Biochemist: A phenylalanine on one helix, with both antibody chains gathered around it, marks this site. The target is a nonstructural protein from unclassified Microviridae, possibly just one domain, and the binder is an antibody Fv.

Target: MKTWNVRDQTDTTLATTLARTYKEIEATYKHVRTAATIEDAEFYIDMVFRKKAFANDIEMEQIRRRINNGEEE

Starting Fv: VH: EVQLVESGGGLVKPGGSLRLSCAASGFTFSDYWMSWVRQTPEKRLEWVATISDNLGRKYFPDSVQGRFTISRDNAKNSLYLQMNSLRAEDTAVYYCARLNFLGTRYAFDSWGQGTTVTVSS VL: DIVMTQTPLSLSVTPGQPASISCKSSQSGVDGDDISGLNWYLQKPGQSPQLLIYLISERFSGVPDRFSGSGSGTDFTLKISRVEAEDVGVYYCLQSEFLPFTFGGGTKVEIK

Predicted structure:
């Protein structure tokens, strides 16, 4: 579990964290491709899945905020 | 509150074996990767082993590969380290540590108090 | 294996003064990417290590804001803006970018 909560972040922090997370997903795929053993590759593949889940949490919160802003209009 | 309590340390001769245990409480043990990290007499920290939360995948540095194995019993909230073919350089304080995925990387966010292993003639 | 080199090895600080600790990795990420899996730990006298900073600059829960982390590429820094007596101990960096995970050699911080 993470100590970082998407609901507590500013719109700017969500956007910058999301962009960084996508960059890190690409970097982690490089770790998979260059891993010395199958076990290490499995470690990095799991890390890719965890980073994608984190990115999805940010995206869902951004969508929630966009819907709420439209409803206030 | 997260608590990790190690046990099973002691004095052992080179070539011997020892099994360490870690009792966990205050969190859903099965949701977390768990690790052993040791601290040498020179106060260097060394990662020793990690076991995943699901399929029980195990990871080791070359220095202990083939000699140590890690296991967990999620029903008992317990982590284990089996150490075989012990060498003098394995002398250390062994910490049980919870490995958390914080943001996008792993960190050891909770540590036990350690159990001392001494490998000496 | 990635070697993490900490400097200085020890540091004596007057209470209330700043402190700065360096951690350098022996290599970058794949294809020259920046390392981001960089943690800082403090081991106070007689205690086990505790997490201070993860992801280079993110403070762990309960860590005072006088602790800050920074860096990019292979060069990382932990700063304490005003050292207090409770900050005494050995500071370690950890890279969790590559297996095996590797720690720096430690920096002992003392009050003079």
């Amino acid at each position: 579990m993470k100590t970082w909560n998407v609901r507590d972040q500013t719109d700017t922090t969500l956007a910058t964290t999301l962009a960084r997370t996508y960059k890190e997903i690409e970097a982690t795929y490089k770790h998979v491709r260059t891993a010395a053993t199958i076990e290490d590759a499995e470690f990095y593949i799991d890390m890719v899945f965890r980073k994608k889940a984190f990115a999805n949490d940010i995206e869902m919160e951004q969508i929630r905020r966009r819907i709420n802003n439209g409803e206030e209009e | 509150e997260v608590q990790l309590v190690e046990s099973g340390g002691g004095l052992v001769k080179p070539g011997g074996s020892l099994r360490l245990s870690c009792a966990a409480s205050g969190f859903t043990f099965s949701d977390y990767w768990m690790s052993w990290v040791r601290q040498t007499p020179e106060k260097r920290l060394e990662w020793v082993a990690t076991i995943s939360d699901n399929l029980g995948r195990k990871y080791f540095p070359d220095s202990v590969q083939g000699r140590f194995t890690i296991s967990r019993d999620n029903a008992k909230n317990s982590l284990y380290l089996q150490m075989n073919s012990l060498r003098a350089e394995d002398t250390a304080v062994y910490y049980c540590a919870r490995l958390n995925f914080l943001g996008t990387r792993y960190a050891f966010d909770s540590w036990g108090q350690g159990t001392t292993v001494t490998v000496s003639s | 294996d990635i070697v993490m080199t900490q400097t200085p090895l020890s540091l004596s600080v007057t209470p209330g003064q700043p402190a700065s600790i360096s951690c350098k990795s022996s290599q970058s990420g794949v294809d020259g990417d920046d390392i981001s899996g960089l943690n800082w730990y403090l081991q106070k006298p007689g205690q086990s290590p505790q997490l201070l900073i993860y992801l280079i600059s993110e403070r762990f829960s309960g860590v005072p804001d006088r602790f800050s982390g920074s860096g990019s590429g292979t060069d990382f820094t932990l700063k304490i803006s005003r050292v207090e007596a409770e900050d005494v101990g050995v500071y370690y960096c950890l890279q969790s970018e590559f297996l095996p995970f590797t720690f720096g050699g430690g920096t002992k911080v003392e009050i003079k």

Structural biologist: That is Phe43. Nothing here is measured; all structures and effects on binding are computed. H: and L: mark the heavy and light chains, each numbered sequentially, and unprefixed residues are the target's.

Biochemist: Round one is H:p.Arg57Lys + H:p.Phe101Tyr. The arginine forms a salt bridge with Glu42, and the CDR-H3 phenylalanine packs against Met47, Arg50 and Lys51. Would this compromise the hold?

Structural biologist: Yes, severely, by prediction. H:Lys57 keeps the bridge, but H:Tyr101 retains only Arg50, and L:Glu97 loses its hydrogen bond to His31. The added hydroxyl may suit this greasy spot poorly, though neither mutation is isolated.

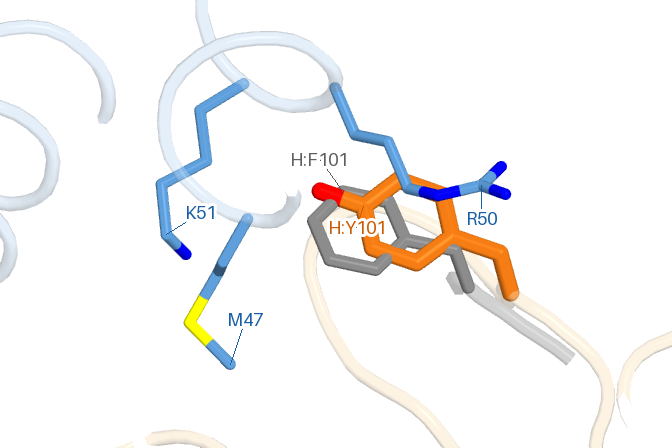
H:p.Phe101Tyr beside Met47, Arg50 and Lys51, with the old side chain gray, the new one orange and target residues blue. Here and below, any dashes link polar atoms that lie close in one sampled model; the text counts only contacts that most of the models share.

Biochemist: Does H:p.Arg57Phe + L:p.Phe98Trp favour binding or disfavour it? The arginine pairs with Glu42, and the CDR-L3 phenylalanine rests on His31.

Structural biologist: The model disfavours it. H:Phe57 touches Glu42 without a salt bridge, and L:Trp98 still meets His31. Either bulky ring might fit awkwardly, but the contacts don't settle the cause.

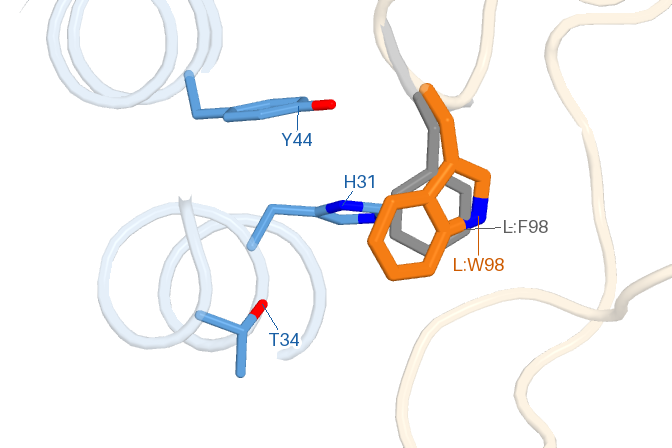
L:p.Phe98Trp with His31, Thr34 and Tyr44.

Biochemist: In CDR-H3, H:Thr104 hydrogen-bonds to Glu24 and touches Lys51 and Phe54. H:Tyr106 lies on Phe43 and Met47, hydrogen-bonding to Asp46 and Arg50. What affinity change is expected for H:p.Thr104Ile + H:p.Tyr106Trp?

Structural biologist: A predicted increase, making this the current lead. H:Ile104 keeps the same neighbours, and H:Trp106 packs on Phe43 and Arg50. The hydrogen bonds and Met47 contact go, so perhaps the extra nonpolar surface more than compensates.

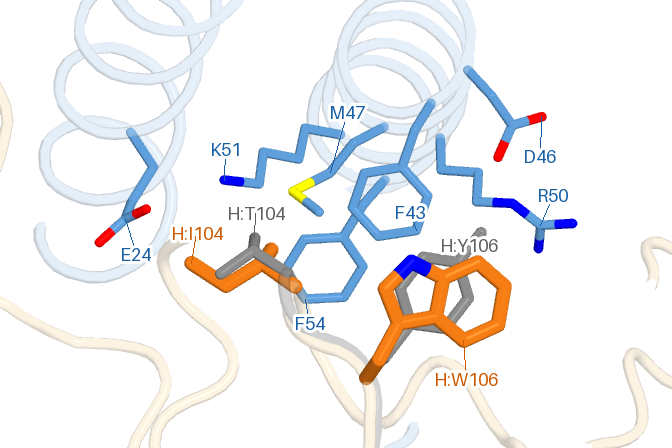
H:p.Thr104Ile + H:p.Tyr106Trp amid Glu24, Phe43, Arg50 and Phe54.

Biochemist: How does H:p.Leu102Gly + L:p.Leu99Pro affect the bound state? H:Leu102 has no steady contact, while L:Leu99 touches Asp40 and Phe43 and makes a backbone hydrogen bond to Tyr44.

Structural biologist: The modelled complex is greatly destabilised, and no reliable pose emerges. Proline constrains the backbone and lacks an amide hydrogen, so it could distort CDR-L3; glycine could loosen CDR-H3.

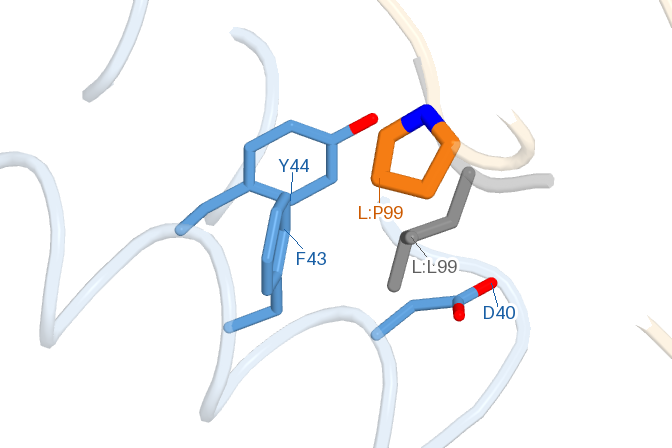
L:p.Leu99Pro near Asp40, Phe43 and Tyr44.

Biochemist: What happens with H:p.Ile104Leu + H:p.Arg105Gly? The isoleucine contacts Glu24, Lys51 and Phe54. The arginine bridges to Glu24 and touches Met47, close to Lys51.

Structural biologist: Predicted binding improves, and this becomes the current lead. H:Leu104 trades Glu24 for Thr21, while H:Gly105 makes no lasting contact. Salt bridges form from L:Glu97 to Lys51 and L:Asp31 to Lys30, as one from H:Asp53 to Arg50 disappears. Removing a positive charge beside Lys51 plausibly helps.

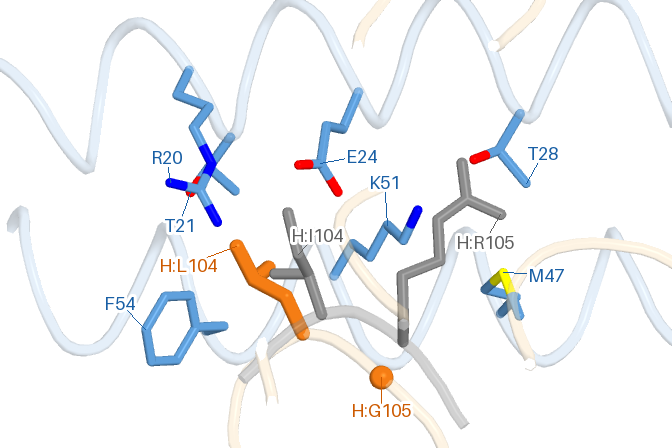
H:p.Ile104Leu + H:p.Arg105Gly with Thr21, Glu24, Lys51 and Phe54.

Biochemist: L:Asp31 now pairs with Lys30, and L:Glu58 lies against Trp4. Would L:p.Asp31Trp + L:p.Glu58Lys weaken the grip?

Structural biologist: Unlikely; the predicted grip stays about the same, and the current lead stands. L:Trp31 settles on Ala27, L:Lys58 only grazes Trp4, and L:Val30 leaves Lys30. New packing may offset the lost bridge.

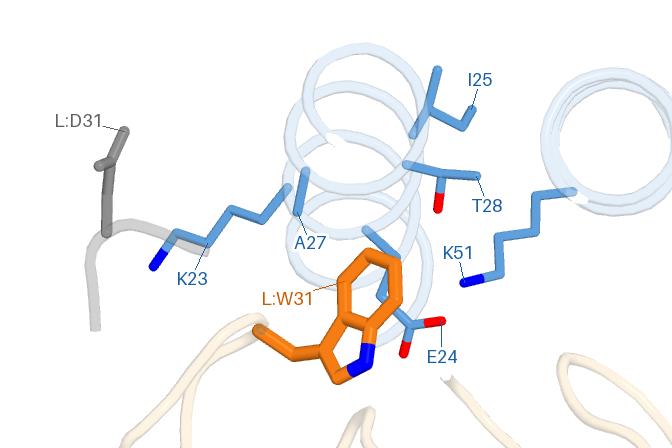
L:p.Asp31Trp near Lys23, Glu24 and Ala27, with the old binder overlaid on the new pose.

Biochemist: Is binding favoured by H:p.Leu104Thr + L:p.Ser36Trp? The leucine touches Thr21, Lys51 and Phe54, and the CDR-L1 serine hydrogen-bonds to Glu24.

Structural biologist: It is, in the model, so the current lead takes both. H:Thr104 regains its hydrogen bond to Glu24, and L:Trp36 spreads across Arg20, Lys23, Glu24 and Ala27. H:Trp106 picks up Met47, though L:Glu97 loses Lys51. Threonine may take over serine's polar role while the indole covers more helix.

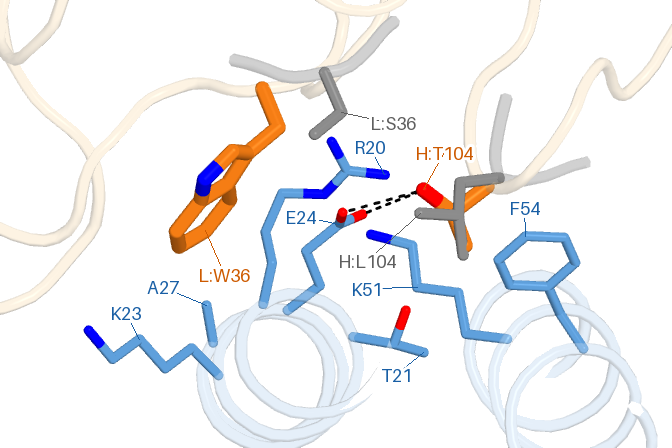
H:p.Leu104Thr + L:p.Ser36Trp with Arg20, Lys23, Glu24, Ala27 and Phe54.

Biochemist: In CDR-H2, H:Arg57 bridges to Glu42 and H:Tyr59 contacts Glu39 and Phe43. What is the expected affinity change for H:p.Arg57Met + H:p.Tyr59Leu?

Structural biologist: None to speak of is predicted, so neither is kept. H:Met57 lies against Glu42 and Phe43, and H:Leu59 inherits the tyrosine's partners. The salt bridge seems replaceable, so its loss alone may not explain round two.

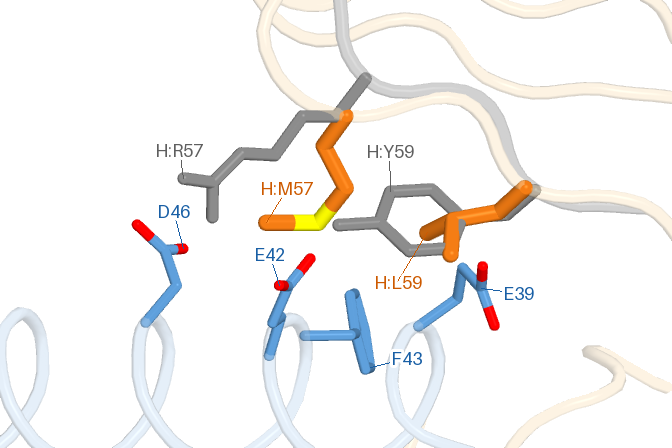
H:p.Arg57Met + H:p.Tyr59Leu beside Glu39, Glu42 and Phe43.

Biochemist: What is the impact of L:p.Leu55Met + L:p.Leu99Ile on the bound state? The first leucine brushes Arg20; the second engages Asp40, Phe43 and Tyr44.

Structural biologist: The computed stability is essentially unaltered, as is the current lead. L:Met55 also just skims Arg20, and L:Ile99 preserves the packing and backbone hydrogen bond, although L:Asp33 packs less on Lys30. Similar nonpolar side chains apparently serve equally well.

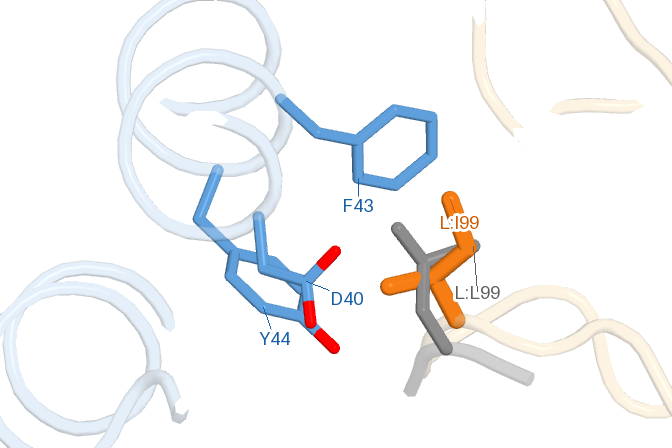
L:p.Leu99Ile with Asp40, Phe43 and Tyr44.

Biochemist: L:Asp33 touches Ala27 and bridges to Lys30, while L:Phe98 rests on His31. What happens to binding with L:p.Asp33Pro + L:p.Phe98Met?

Structural biologist: It is predicted to stay level, so both are set aside. L:Met98 keeps His31, but L:Pro33 disengages, and L:Val30 and L:Asp31 release Lys30. A renewed bridge from L:Glu97 to Lys51 may compensate.

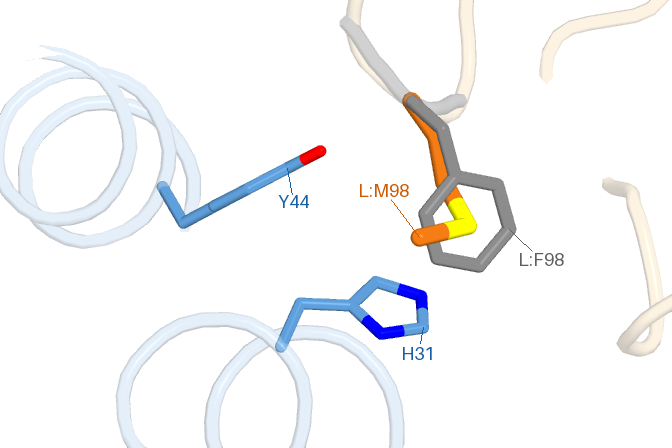
L:p.Phe98Met near His31 and Tyr44.

Biochemist: Would H:p.Asp53Lys + L:p.Phe98Tyr compromise the hold? The aspartate now hardly reaches Arg50, and the phenylalanine sits on His31.

Structural biologist: Probably not; the modelled hold is much the same, and the current lead remains. H:Lys53 finds no steady partner, and L:Tyr98 stays on His31. The charge reversal is presumably too peripheral to matter.

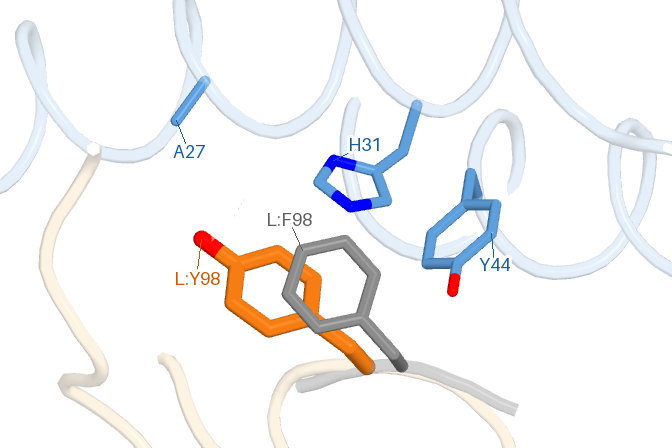
L:p.Phe98Tyr with Ala27, His31 and Tyr44.

Biochemist: Does L:p.Phe98Gly + L:p.Leu99Ile favour or disfavour binding? These neighbours cover His31 and the Asp40, Phe43 and Tyr44 patch, respectively.

Structural biologist: Neither, the prediction suggests, and they aren't retained. L:Gly98 gives up His31 and merely brushes Tyr44. L:Ile99 keeps its contacts and adds packing on Tyr44, while L:Val30 reaches His31. The ring looks dispensable, perhaps because nearby residues fill in.

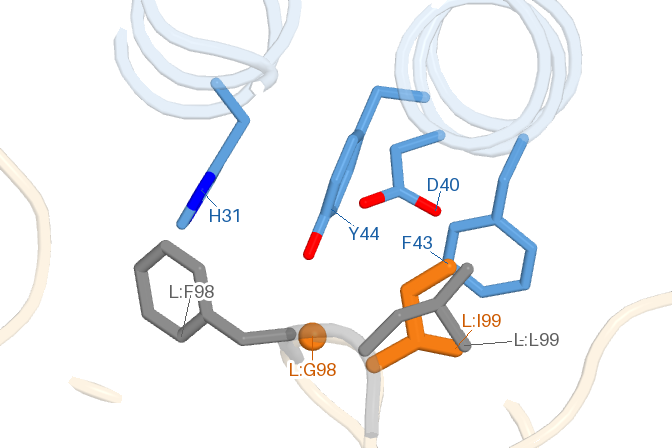
L:p.Phe98Gly + L:p.Leu99Ile beside His31, Asp40, Phe43 and Tyr44.

Biochemist: H:Gly103 scarcely touches Phe54, and L:Trp36 spans the helix from Arg20 to Ala27. How should affinity change with H:p.Gly103Met + L:p.Trp36Ser?

Structural biologist: No real change is expected, so the current lead holds. L:Ser36 contacts only Glu24, while H:Met103 packs on Trp4 and Phe54, and L:Glu97 hydrogen-bonds to His31. Either these gains balance a loss, or the tryptophan contributes less than its footprint suggests.

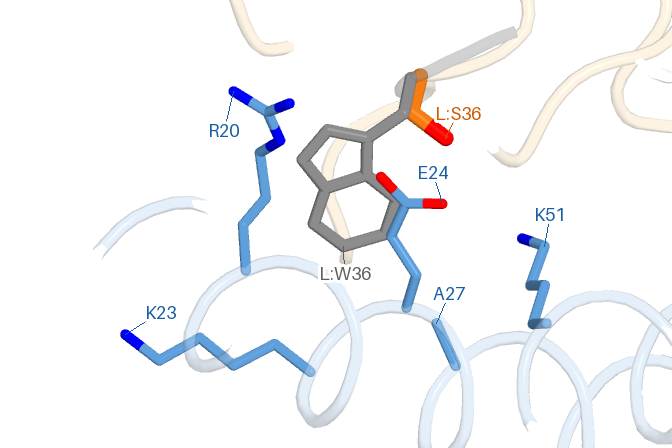
L:p.Trp36Ser with Arg20, Lys23, Glu24 and Ala27.

Biochemist: L:Val30 leans on Lys30, and L:Asp33 pairs with that lysine and touches Ala27. What does L:p.Val30Asp + L:p.Asp33Gly do to the bound state?

Structural biologist: Its predicted stability barely moves, and neither is adopted. Both new residues lose steady contact, L:Asp31 drops its bridge, and H:Trp106 leaves Met47, while L:Glu97 pairs with Lys51. The Lys30 bridges may be worth little, as is common in exposed positions.

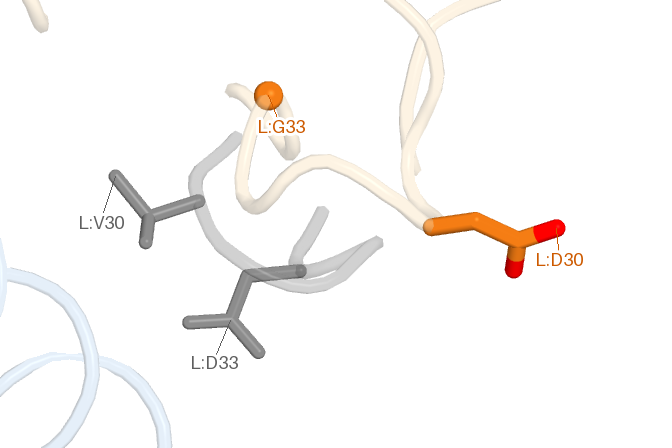
L:p.Val30Asp + L:p.Asp33Gly, with the old binder overlaid on the new pose and no target residue near enough to draw.

Biochemist: What happens when the binder carries H:p.Arg57Lys + L:p.Glu58Pro? The arginine packs and pairs with Glu42; the glutamate now just grazes Trp4 and Arg20.

Structural biologist: Computed binding stays level, leaving the current lead in place. H:Lys57 keeps the salt bridge without the packing, and L:Pro58 has no stable contact. Lysine seems tolerated, which points to H:Tyr101 as the likelier problem in round one, albeit in a different background.

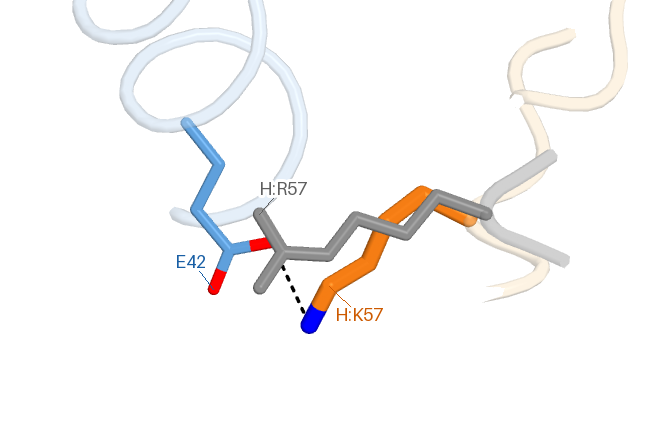
H:p.Arg57Lys beside Glu42.

Biochemist: Which design is best overall?

Structural biologist: The one from round seven, with a confidently modelled interface and far better predicted binding than the start. It carries H:p.Arg105Gly + H:p.Tyr106Trp + L:p.Ser36Trp, with H:Thr104 restored.

Final Fv: VH: EVQLVESGGGLVKPGGSLRLSCAASGFTFSDYWMSWVRQTPEKRLEWVATISDNLGRKYFPDSVQGRFTISRDNAKNSLYLQMNSLRAEDTAVYYCARLNFLGTGWAFDSWGQGTTVTVSS VL: DIVMTQTPLSLSVTPGQPASISCKSSQSGVDGDDIWGLNWYLQKPGQSPQLLIYLISERFSGVPDRFSGSGSGTDFTLKISRVEAEDVGVYYCLQSEFLPFTFGGGTKVEIK

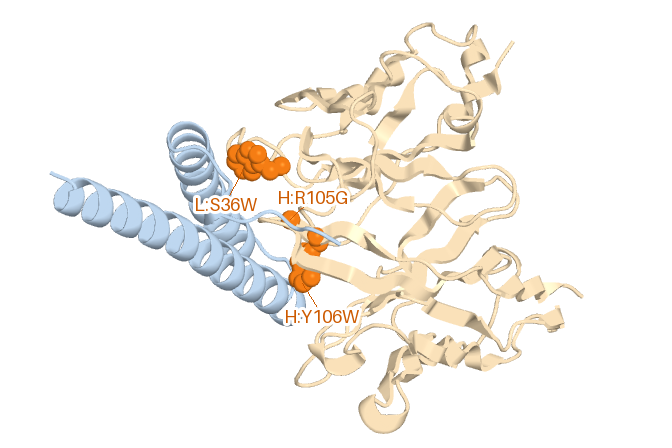
The whole final complex, target pale blue and binder pale orange, with side chains that differ from the start as orange spheres.

Biochemist: So what does this target want from a binder?

Structural biologist: The predictions favour nonpolar cover around Phe43 and Met47. H:Trp33, H:Tyr59, H:Trp106, L:Leu99 and L:Phe101 surround Phe43, and H:Phe101 covers Met47, Arg50 and Lys51. L:99 accepts leucine or isoleucine, with the backbone bond to Tyr44 intact.

Near Glu24 and Lys51, they favour threonine at H:104 together with tryptophan at L:36, and a small, uncharged residue at H:105. Since the mutations come in pairs, individual credit remains uncertain.

The edges look permissive: H:57 takes arginine, lysine or methionine, L:98 takes phenylalanine, tyrosine, methionine or glycine, and the Lys30 salt bridges seem optional. The predictions argue against tyrosine at H:101, proline at L:99 combined with glycine at H:102, and phenylalanine at H:57 combined with tryptophan at L:98.